Target, a DUF4247 domain-containing protein from Streptosporangiaceae: MRRLAVCAALLTLVACGPSHEDLVLRSLPELERVARTIGPDASGKRTIAGIEFLDVYRFRDRVYFVTGEAVEGVDPFGYVWSPERPPAHEINGGAASTFEHLRGEWYSWSDFY
Starting binder, a nanobody (VHH) of 120 residues: QVQLQESGGGLVQAGGSLRLSCAASGSVSIINRVGWYRQAPGKQRELVAHSPSPRYAYYADSVKGRFTISRDNAKNTVYLQMNSLKPEDTAVYYCNADIYSGSSGYYDYWGQGTQVTVSS

Predicted starting complex, target first:
Amino acid sequence: MRRLAVCAALLTLVACGPSHEDLVLRSLPELERVARTIGPDASGKRTIAGIEFLDVYRFRDRVYFVTGEAVEGVDPFGYVWSPERPPAHEINGGAASTFEHLRGEWYSWSDFY
Amino acid sequence: QVQLQESGGGLVQAGGSLRLSCAASGSVSIINRVGWYRQAPGKQRELVAHSPSPRYAYYADSVKGRFTISRDNAKNTVYLQMNSLKPEDTAVYYCNADIYSGSSGYYDYWGQGTQVTVSS
């Protein structure tokens, strides 16, 4: 349940400050610089601009910044950089992916299995 | 151009193990999302395992703890290790992969299927 509690789950922060989304939005230039370096085989945990991501990986022309999951490896969510075109709701294999626009080429994202 | 071919199926007794392989051939540059599905006669195809990235894997409740999806990108091959097999696992197993080909771009491919039969 508390995996969605931005203040406690992602960083060593002790108390609620700016929302996790606020921190991400403030850091988009640095996140974009990293996203441009993520190749097709790259994946894994990363800390960027003081924000810890469980996984950062490329899928097609999009780069996913995973911030949480309901159960390990199940129903991940986070942010997506999509520079080529807006992503659409899609089903790929067993996942139903949804996206909401945040700013520029950035979207919030979640998968349901 | 790109084709997926499953292998490793067959007849096995309950409690046994099989390892399915799914080889991608043709102009394969990148294998992105991968998955295994199965379909028993008269039933809808169902998810068995899905790996949206090299780090993540999702498993249907009926196979958790018994099946493991993995991949070897150097060999362009996806695997399903199936342990502690049960008669209920009897089905045609299909691999699915999102693959980038330099000439064709991204497509979501399906294999032809391989039969797994688990006898009691």

The starting nanobody leans on one strand of the target and the loops around it. Residues are numbered sequentially along each chain. In CDR1, binder I30 packs on target P40, N32 on F59, and R33 on F59 and N92. In CDR2, H50 hydrogen-bonds to and packs on Y113, S53 hydrogen-bonds to D55 and packs on Y57, Y56 packs on D55, and Y58 packs on V74. In CDR3, D98 packs on F59 and forms a salt bridge with R60, which Y106 also packs on. Two framework residues join in: Y37 at G93 and G94, and L47 at Y113.

So the site mixes exposed rings (F59, Y57, Y113) with charges of both signs (D55, R60). Every structure and every binding outcome below is computed; none is measured.

The starting design is the first current lead. Each new design is made from the current lead and compared with it.

## Design 1: S53M + P54N

Two neighboring CDR2 residues change, and the variant's predicted affinity for the target decreases. In the current lead, binder S53 hydrogen-bonds to target D55 and packs on Y57, while P54 only grazes S43. The model gives no dependable position for M53 or N54. Methionine's side chain cannot replace serine's hydrogen bond to an acid, which may explain part of the loss, but the two replacements are not separated. The starting design stays the lead.

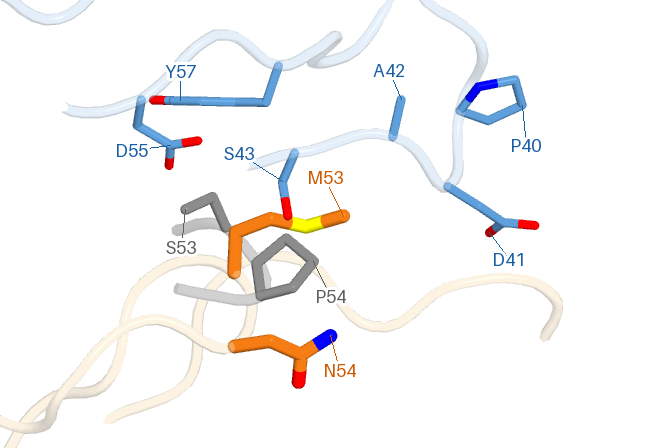
Close-up of S53M + P54N, old side chains gray and new ones orange, with target residues in blue, including S43, D55 and Y57. Throughout, dashed lines are the polar contacts of just the one model drawn; a bond that most other predictions lack is treated as absent in the text.

## Design 2: N32R + Y106L

One replacement is in CDR1 and the other in CDR3; set against the current lead, the pair is predicted to underperform it. Binder N32 packs on target F59, and Y106 packs on R60. Where R32 and L106 would settle is unclear from the model. F59 sits between two target arginines, R58 and R60, so a third positive charge from R32 may be repelled. That is an inference, and the loss of the Y106 ring could matter as well. The lead is unchanged.

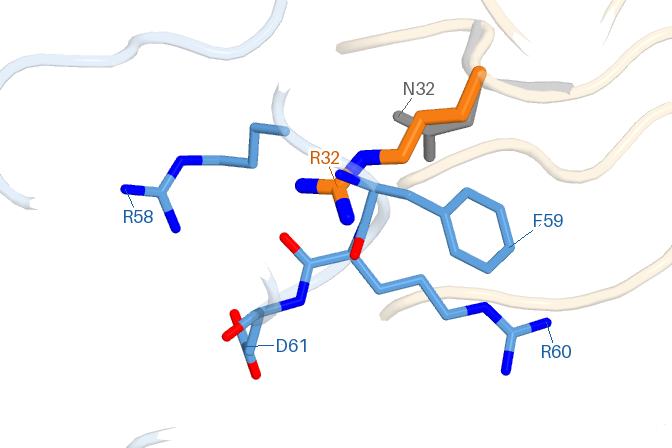
Close-up of N32R, laid onto the earlier design's pose, with target residues R58, F59, R60 and D61.

## Design 3: Y56P + Y106K

Here a CDR2 tyrosine becomes proline and a CDR3 tyrosine becomes lysine, and the predicted effect on binding is unfavorable. Before the change, binder Y56 packs on target D55 and Y106 packs on R60. Neither new residue can be placed with confidence. Lysine brings a positive charge toward the positive R60, a plausible source of trouble, though P56 also gives up a large aromatic side chain. The design cannot say which counts for more, and the lead stands.

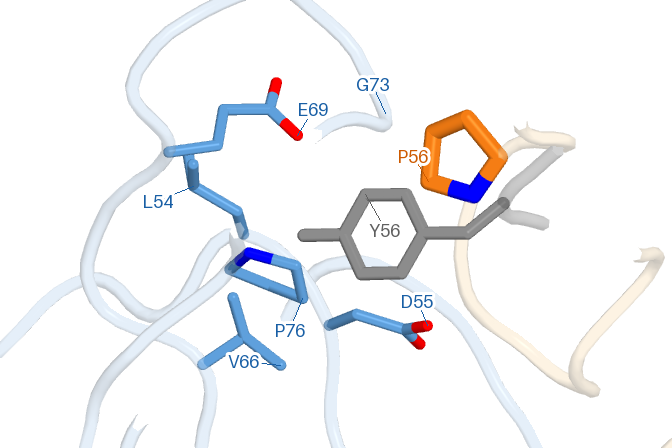
Close-up of Y56P, laid onto the earlier design's pose, with target residues including L54, D55, V66 and E69.

## Design 4: D98S

This single replacement in CDR3 is predicted to perform worse against the target than the current lead. Binder D98 packs on target F59 and forms a salt bridge with R60. Serine is smaller and uncharged, so it cannot form that salt bridge, and its position is left uncertain by the model. Losing the charge pairing is the likely reason. Because nothing else changes, the drop belongs to position 98. The starting design remains the lead.

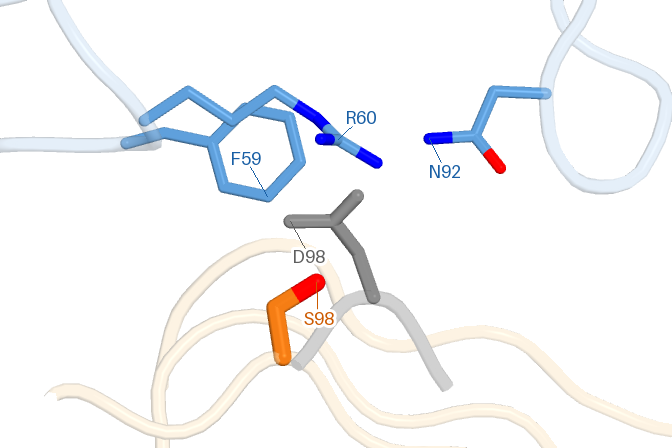
Close-up of D98S, with target residues F59, R60 and N92.

## Design 5: A57G + D98G

Glycine replaces a CDR2 alanine and the CDR3 aspartate, and predicted affinity for the target decreases. Binder A57 has no lasting contact with the target, whereas D98 packs on F59 and pairs with the charge of R60. No reliable placement emerges for either glycine. Since G98 has no side chain to carry a charge, position 98 is the likelier source of the loss, in line with D98S, but the pair does not prove it. The lead is kept.

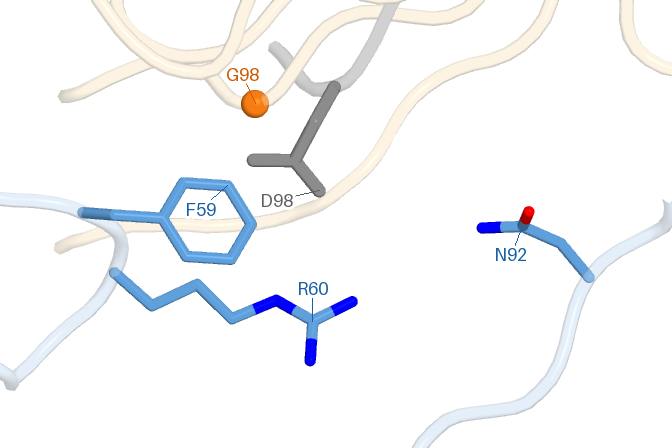
Close-up of D98G, with target residues F59, R60 and N92.

## Design 6: N32A + S53G

Two polar side chains, one in CDR1 and one in CDR2, are cut back, and this design is predicted to underperform the current lead. Binder N32 packs on target F59; S53 hydrogen-bonds to D55 and packs on Y57. The model cannot fix A32 or G53 in place. Both replacements remove polar groups, and G53 has no side chain left to bond with D55. That may contribute, but the two effects remain tangled. The lead does not move.

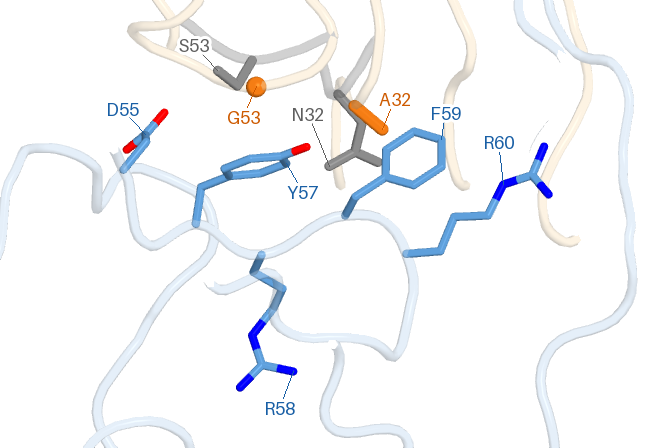
Close-up of N32A + S53G, with target residues including D55, Y57 and F59.

## Design 7: Y58Q

A single CDR2 tyrosine becomes glutamine, with an unfavorable predicted effect on binding. Binder Y58 packs on target V74, a nonpolar loop residue. Glutamine is polar and has no ring, and the model offers no trustworthy position for it. A polar amide is probably a poorer partner for valine than an aromatic ring is. With only one replacement made, the loss can be assigned to position 58. The starting design is still the lead.

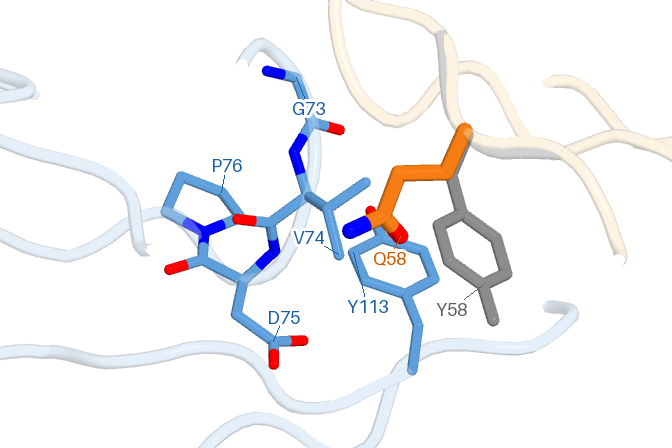
Close-up of Y58Q, laid onto the earlier design's pose, with target residues including V74, P76 and Y113.

## Design 8: N32Y + Y56H

CDR1 gains a tyrosine while CDR2 trades one for histidine; the result is predicted to bind the target less well than the current lead. Binder N32 packs on target F59, and Y56 on D55. Both new side chains lack a dependable pose. Tyrosine is much bulkier than asparagine, and histidine is smaller than tyrosine, so either change of size could disturb the fit. The contacts do not decide between them. The lead carries on unchanged.

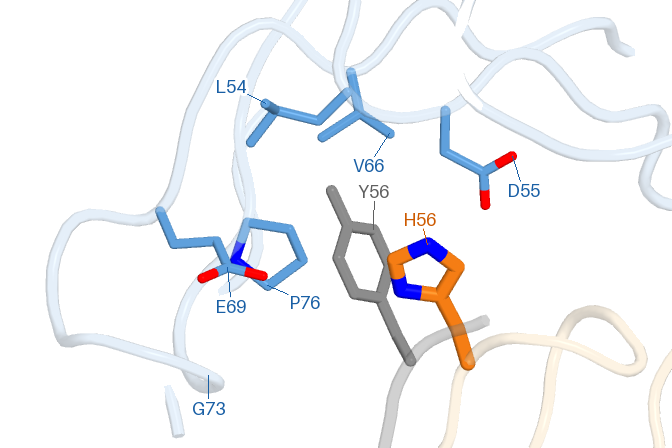
Close-up of Y56H, with target residues including L54, D55, V66 and E69.

## Design 9: N32Q

Asparagine gives way to glutamine at one CDR1 position, and predicted affinity for the target increases. Binder N32 only packs on target F59. Q32 keeps that packing and, through its side chain, adds hydrogen bonds to the backbone of P40, R58 and R60. Glutamine has the same amide group on a side chain one carbon longer, and that extra reach is the likely reason for the gain. N32Q is carried forward as the new current lead.

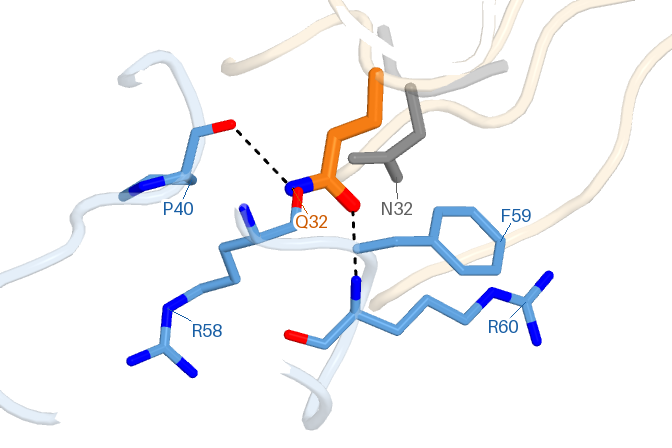
Close-up of N32Q, with target residues P40, R58, F59 and R60.

## Design 10: R33A + Y56F

A CDR1 arginine becomes alanine and a CDR2 tyrosine becomes phenylalanine; the pair is predicted to fall far short of the current lead. In that lead, binder R33 packs on target F59, hydrogen-bonds to Y64 and forms a salt bridge with E90. Y56 packs on D55, V66 and E69 and hydrogen-bonds to E69. The new side chains have no clear resting place. A33 loses the positive charge and F56 loses the hydroxyl, so both give up polar contacts, and their shares cannot be divided. N32Q remains the lead.

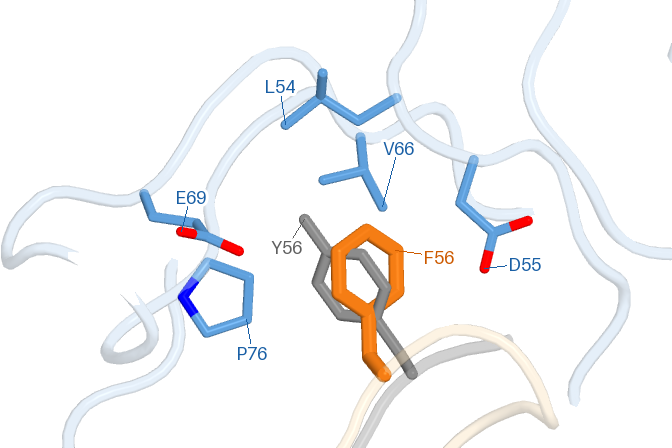
Close-up of Y56F, with target residues including D55, V66 and E69.

## Design 11: Y58F

This CDR2 replacement removes only a hydroxyl, and its predicted effect on binding is null. Binder Y58 packs on target V74, P76 and Y113; F58 keeps V74 and Y113 but loses P76. The aromatic ring, which both residues share, probably does most of the work here. That also fits the loss seen with Y58Q, which has no ring. As the design only matches the lead, it is not carried forward, and Y58 stays.

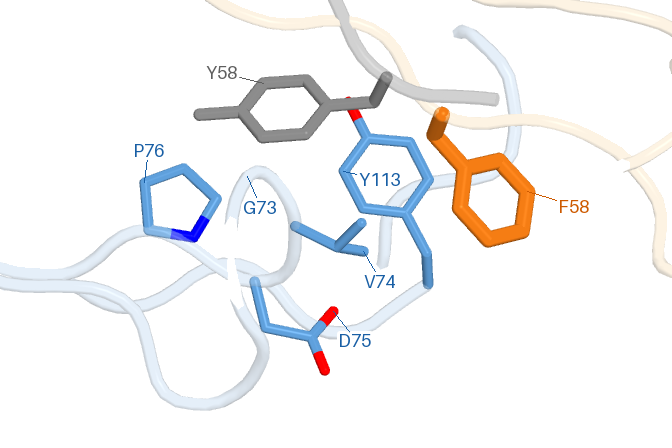
Close-up of Y58F, with target residues including V74, P76 and Y113.

## Design 12: R33Y + S53H

Tyrosine replaces the CDR1 arginine and histidine replaces a CDR2 serine, and the design is predicted to perform far worse than the current lead. Binder R33 packs on target F59, hydrogen-bonds to Y64 and pairs with the charge of E90; S53 hydrogen-bonds to D55 and packs on Y57. The model is unsure where Y33 and H53 go. Tyrosine supplies a ring but no positive charge, so the salt bridge to E90 cannot form. H53 may also do harm. The lead holds.

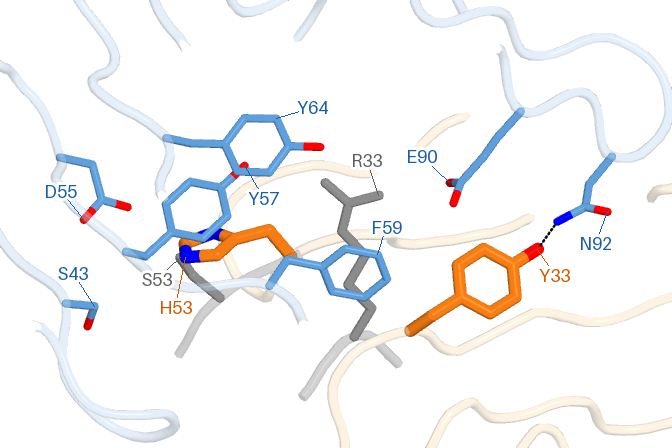
Close-up of R33Y + S53H, with target residues including D55, F59, Y64 and E90.

## Design 13: D98S

The serine replacement at CDR3 position 98 returns, now alongside Q32, and predicted affinity for the target drops by a large margin. Binder D98 still packs on target F59 and still forms its salt bridge with R60. S98 again has no position that can be trusted. The earlier inference holds: an uncharged side chain cannot answer the arginine's charge. Why the predicted loss is larger in this lead than in the starting design, the contacts do not show. The lead is unchanged.

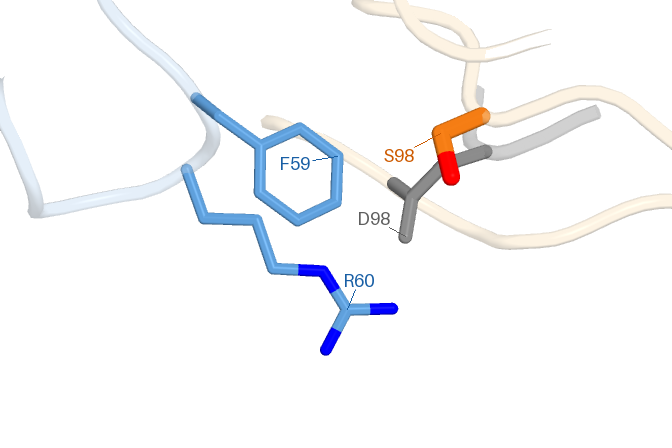
Close-up of D98S in the lead carrying Q32, with target residues F59 and R60.

## Design 14: H50I + S53T

Two CDR2 residues change together, and against the current lead the design is predicted to underperform heavily. Binder H50 hydrogen-bonds to and packs on target Y113; S53 hydrogen-bonds to D55 and packs on Y57. Neither I50 nor T53 is placed convincingly. Isoleucine's side chain cannot hydrogen-bond to Y113, a likely cost. Threonine keeps a hydroxyl but is bulkier than serine, and its share of the loss is unknown. N32Q stays in front.

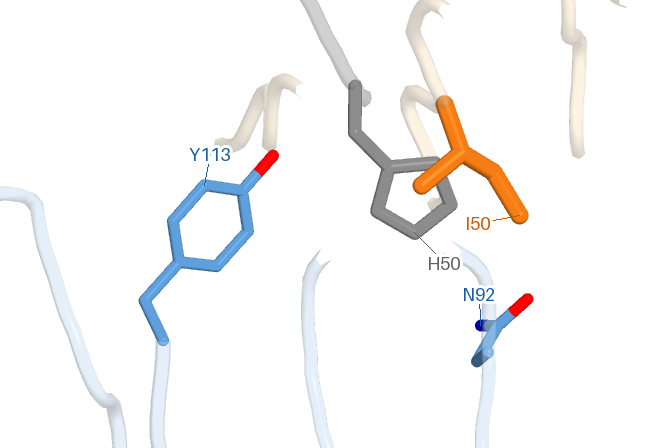
Close-up of H50I, with target residues N92 and Y113.

## Design 15: P52Y + Y56M

CDR2 gains a tyrosine at one position and gives one up at another, with a strongly favorable predicted effect on binding. Binder P52 scarcely meets target Y57, whereas Y52 packs on P76. M56 keeps the packing on D55 but loses V66 and E69, including the hydrogen bond to E69. Elsewhere, R33 exchanges its hydrogen bond to Y64 for one to N92, and R55 now packs on S43. An aromatic ring against proline is a reasonable source of gain, but the two replacements are not separated. The pair joins Q32 in the new current lead.

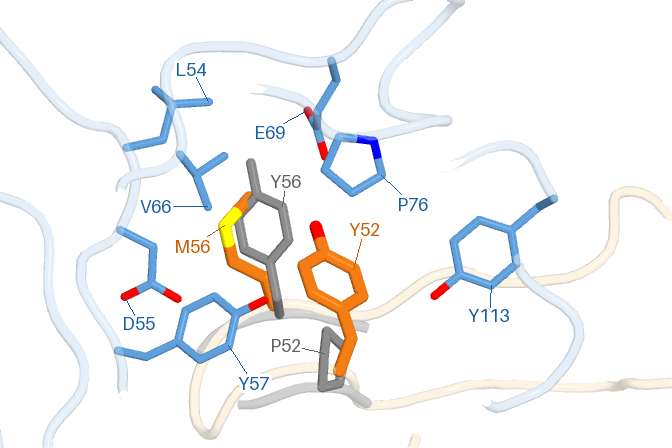
Close-up of P52Y + Y56M, with target residues including D55, Y57, E69 and P76.

## Design 16: I30A + D108N

One replacement trims a CDR1 side chain and the other neutralizes a CDR3 acid; together they are predicted to perform better than the current lead. Binder I30 packs on target P40, and the smaller A30 packs on both P40 and D41. Position 108 has no lasting target contact before or after. Elsewhere, R55 gains a hydrogen bond from its own backbone to S43, Y100 packs on P40, and the Y106 side chain hydrogen-bonds to the backbone of R60. These additions fit the gain, but neither replacement can be credited alone. The design becomes the lead.

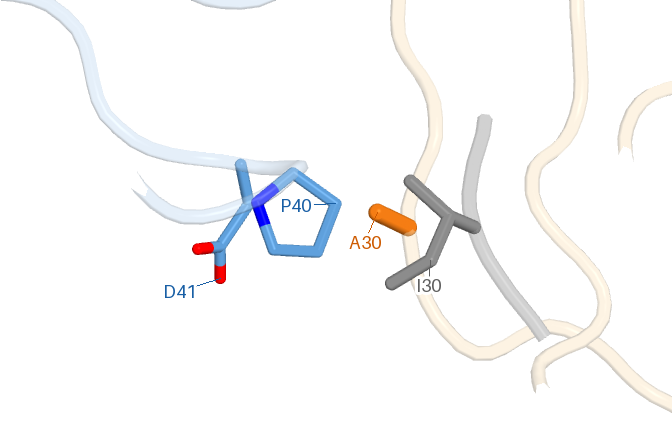
Close-up of I30A, with target residues P40 and D41.

## The final design

The last lead is the best overall, and it is predicted to bind far better than the starting design. It carries I30A, N32Q, P52Y, Y56M and D108N.

Final binder: QVQLQESGGGLVQAGGSLRLSCAASGSVSAIQRVGWYRQAPGKQRELVAHSYSPRMAYYADSVKGRFTISRDNAKNTVYLQMNSLKPEDTAVYYCNADIYSGSSGYYNYWGQGTQVTVSS

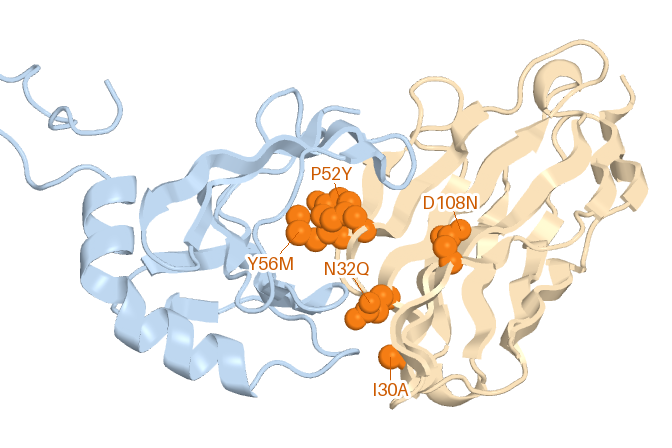
The whole final complex, target in pale blue and binder in pale orange, with side chains that differ from the start shown as orange spheres.

## What this target wants from a binder

The clearest lessons come from replacements made alone. At binder position 98, the predictions favor an acid that can pair with target R60; serine loses in both leads where it is tried. At 58 they favor an aromatic ring against V74 and Y113: phenylalanine matches tyrosine, while glutamine does worse. At 32 they favor glutamine, long enough to pack on F59 and reach the backbone of P40, R58 and R60. Arginine, alanine and tyrosine all appear there in losing designs, though always with a second replacement.

Other positions call for more caution. Arginine at 33, histidine at 50 and tyrosine at 106 look worth keeping, for their contacts with F59 and N92, with Y113, and with R60 respectively, but each was tested only in pairs. The same is true of serine at 53, next to D55 and Y57, where methionine, glycine, histidine and threonine all sit in losing designs.

In CDR2, the predictions favor tyrosine at 52 with methionine at 56 as a combination, the first packing on Y57 and P76, the second on L54 and D55. Likewise, alanine at 30, beside P40 and D41, is supported only together with asparagine at 108.

What the predictions advise against is removing the acid that faces R60 or putting a ringless polar side chain at 58. They also give reason to be wary of adding positive charge near R58 and R60, though that warning rests on paired replacements.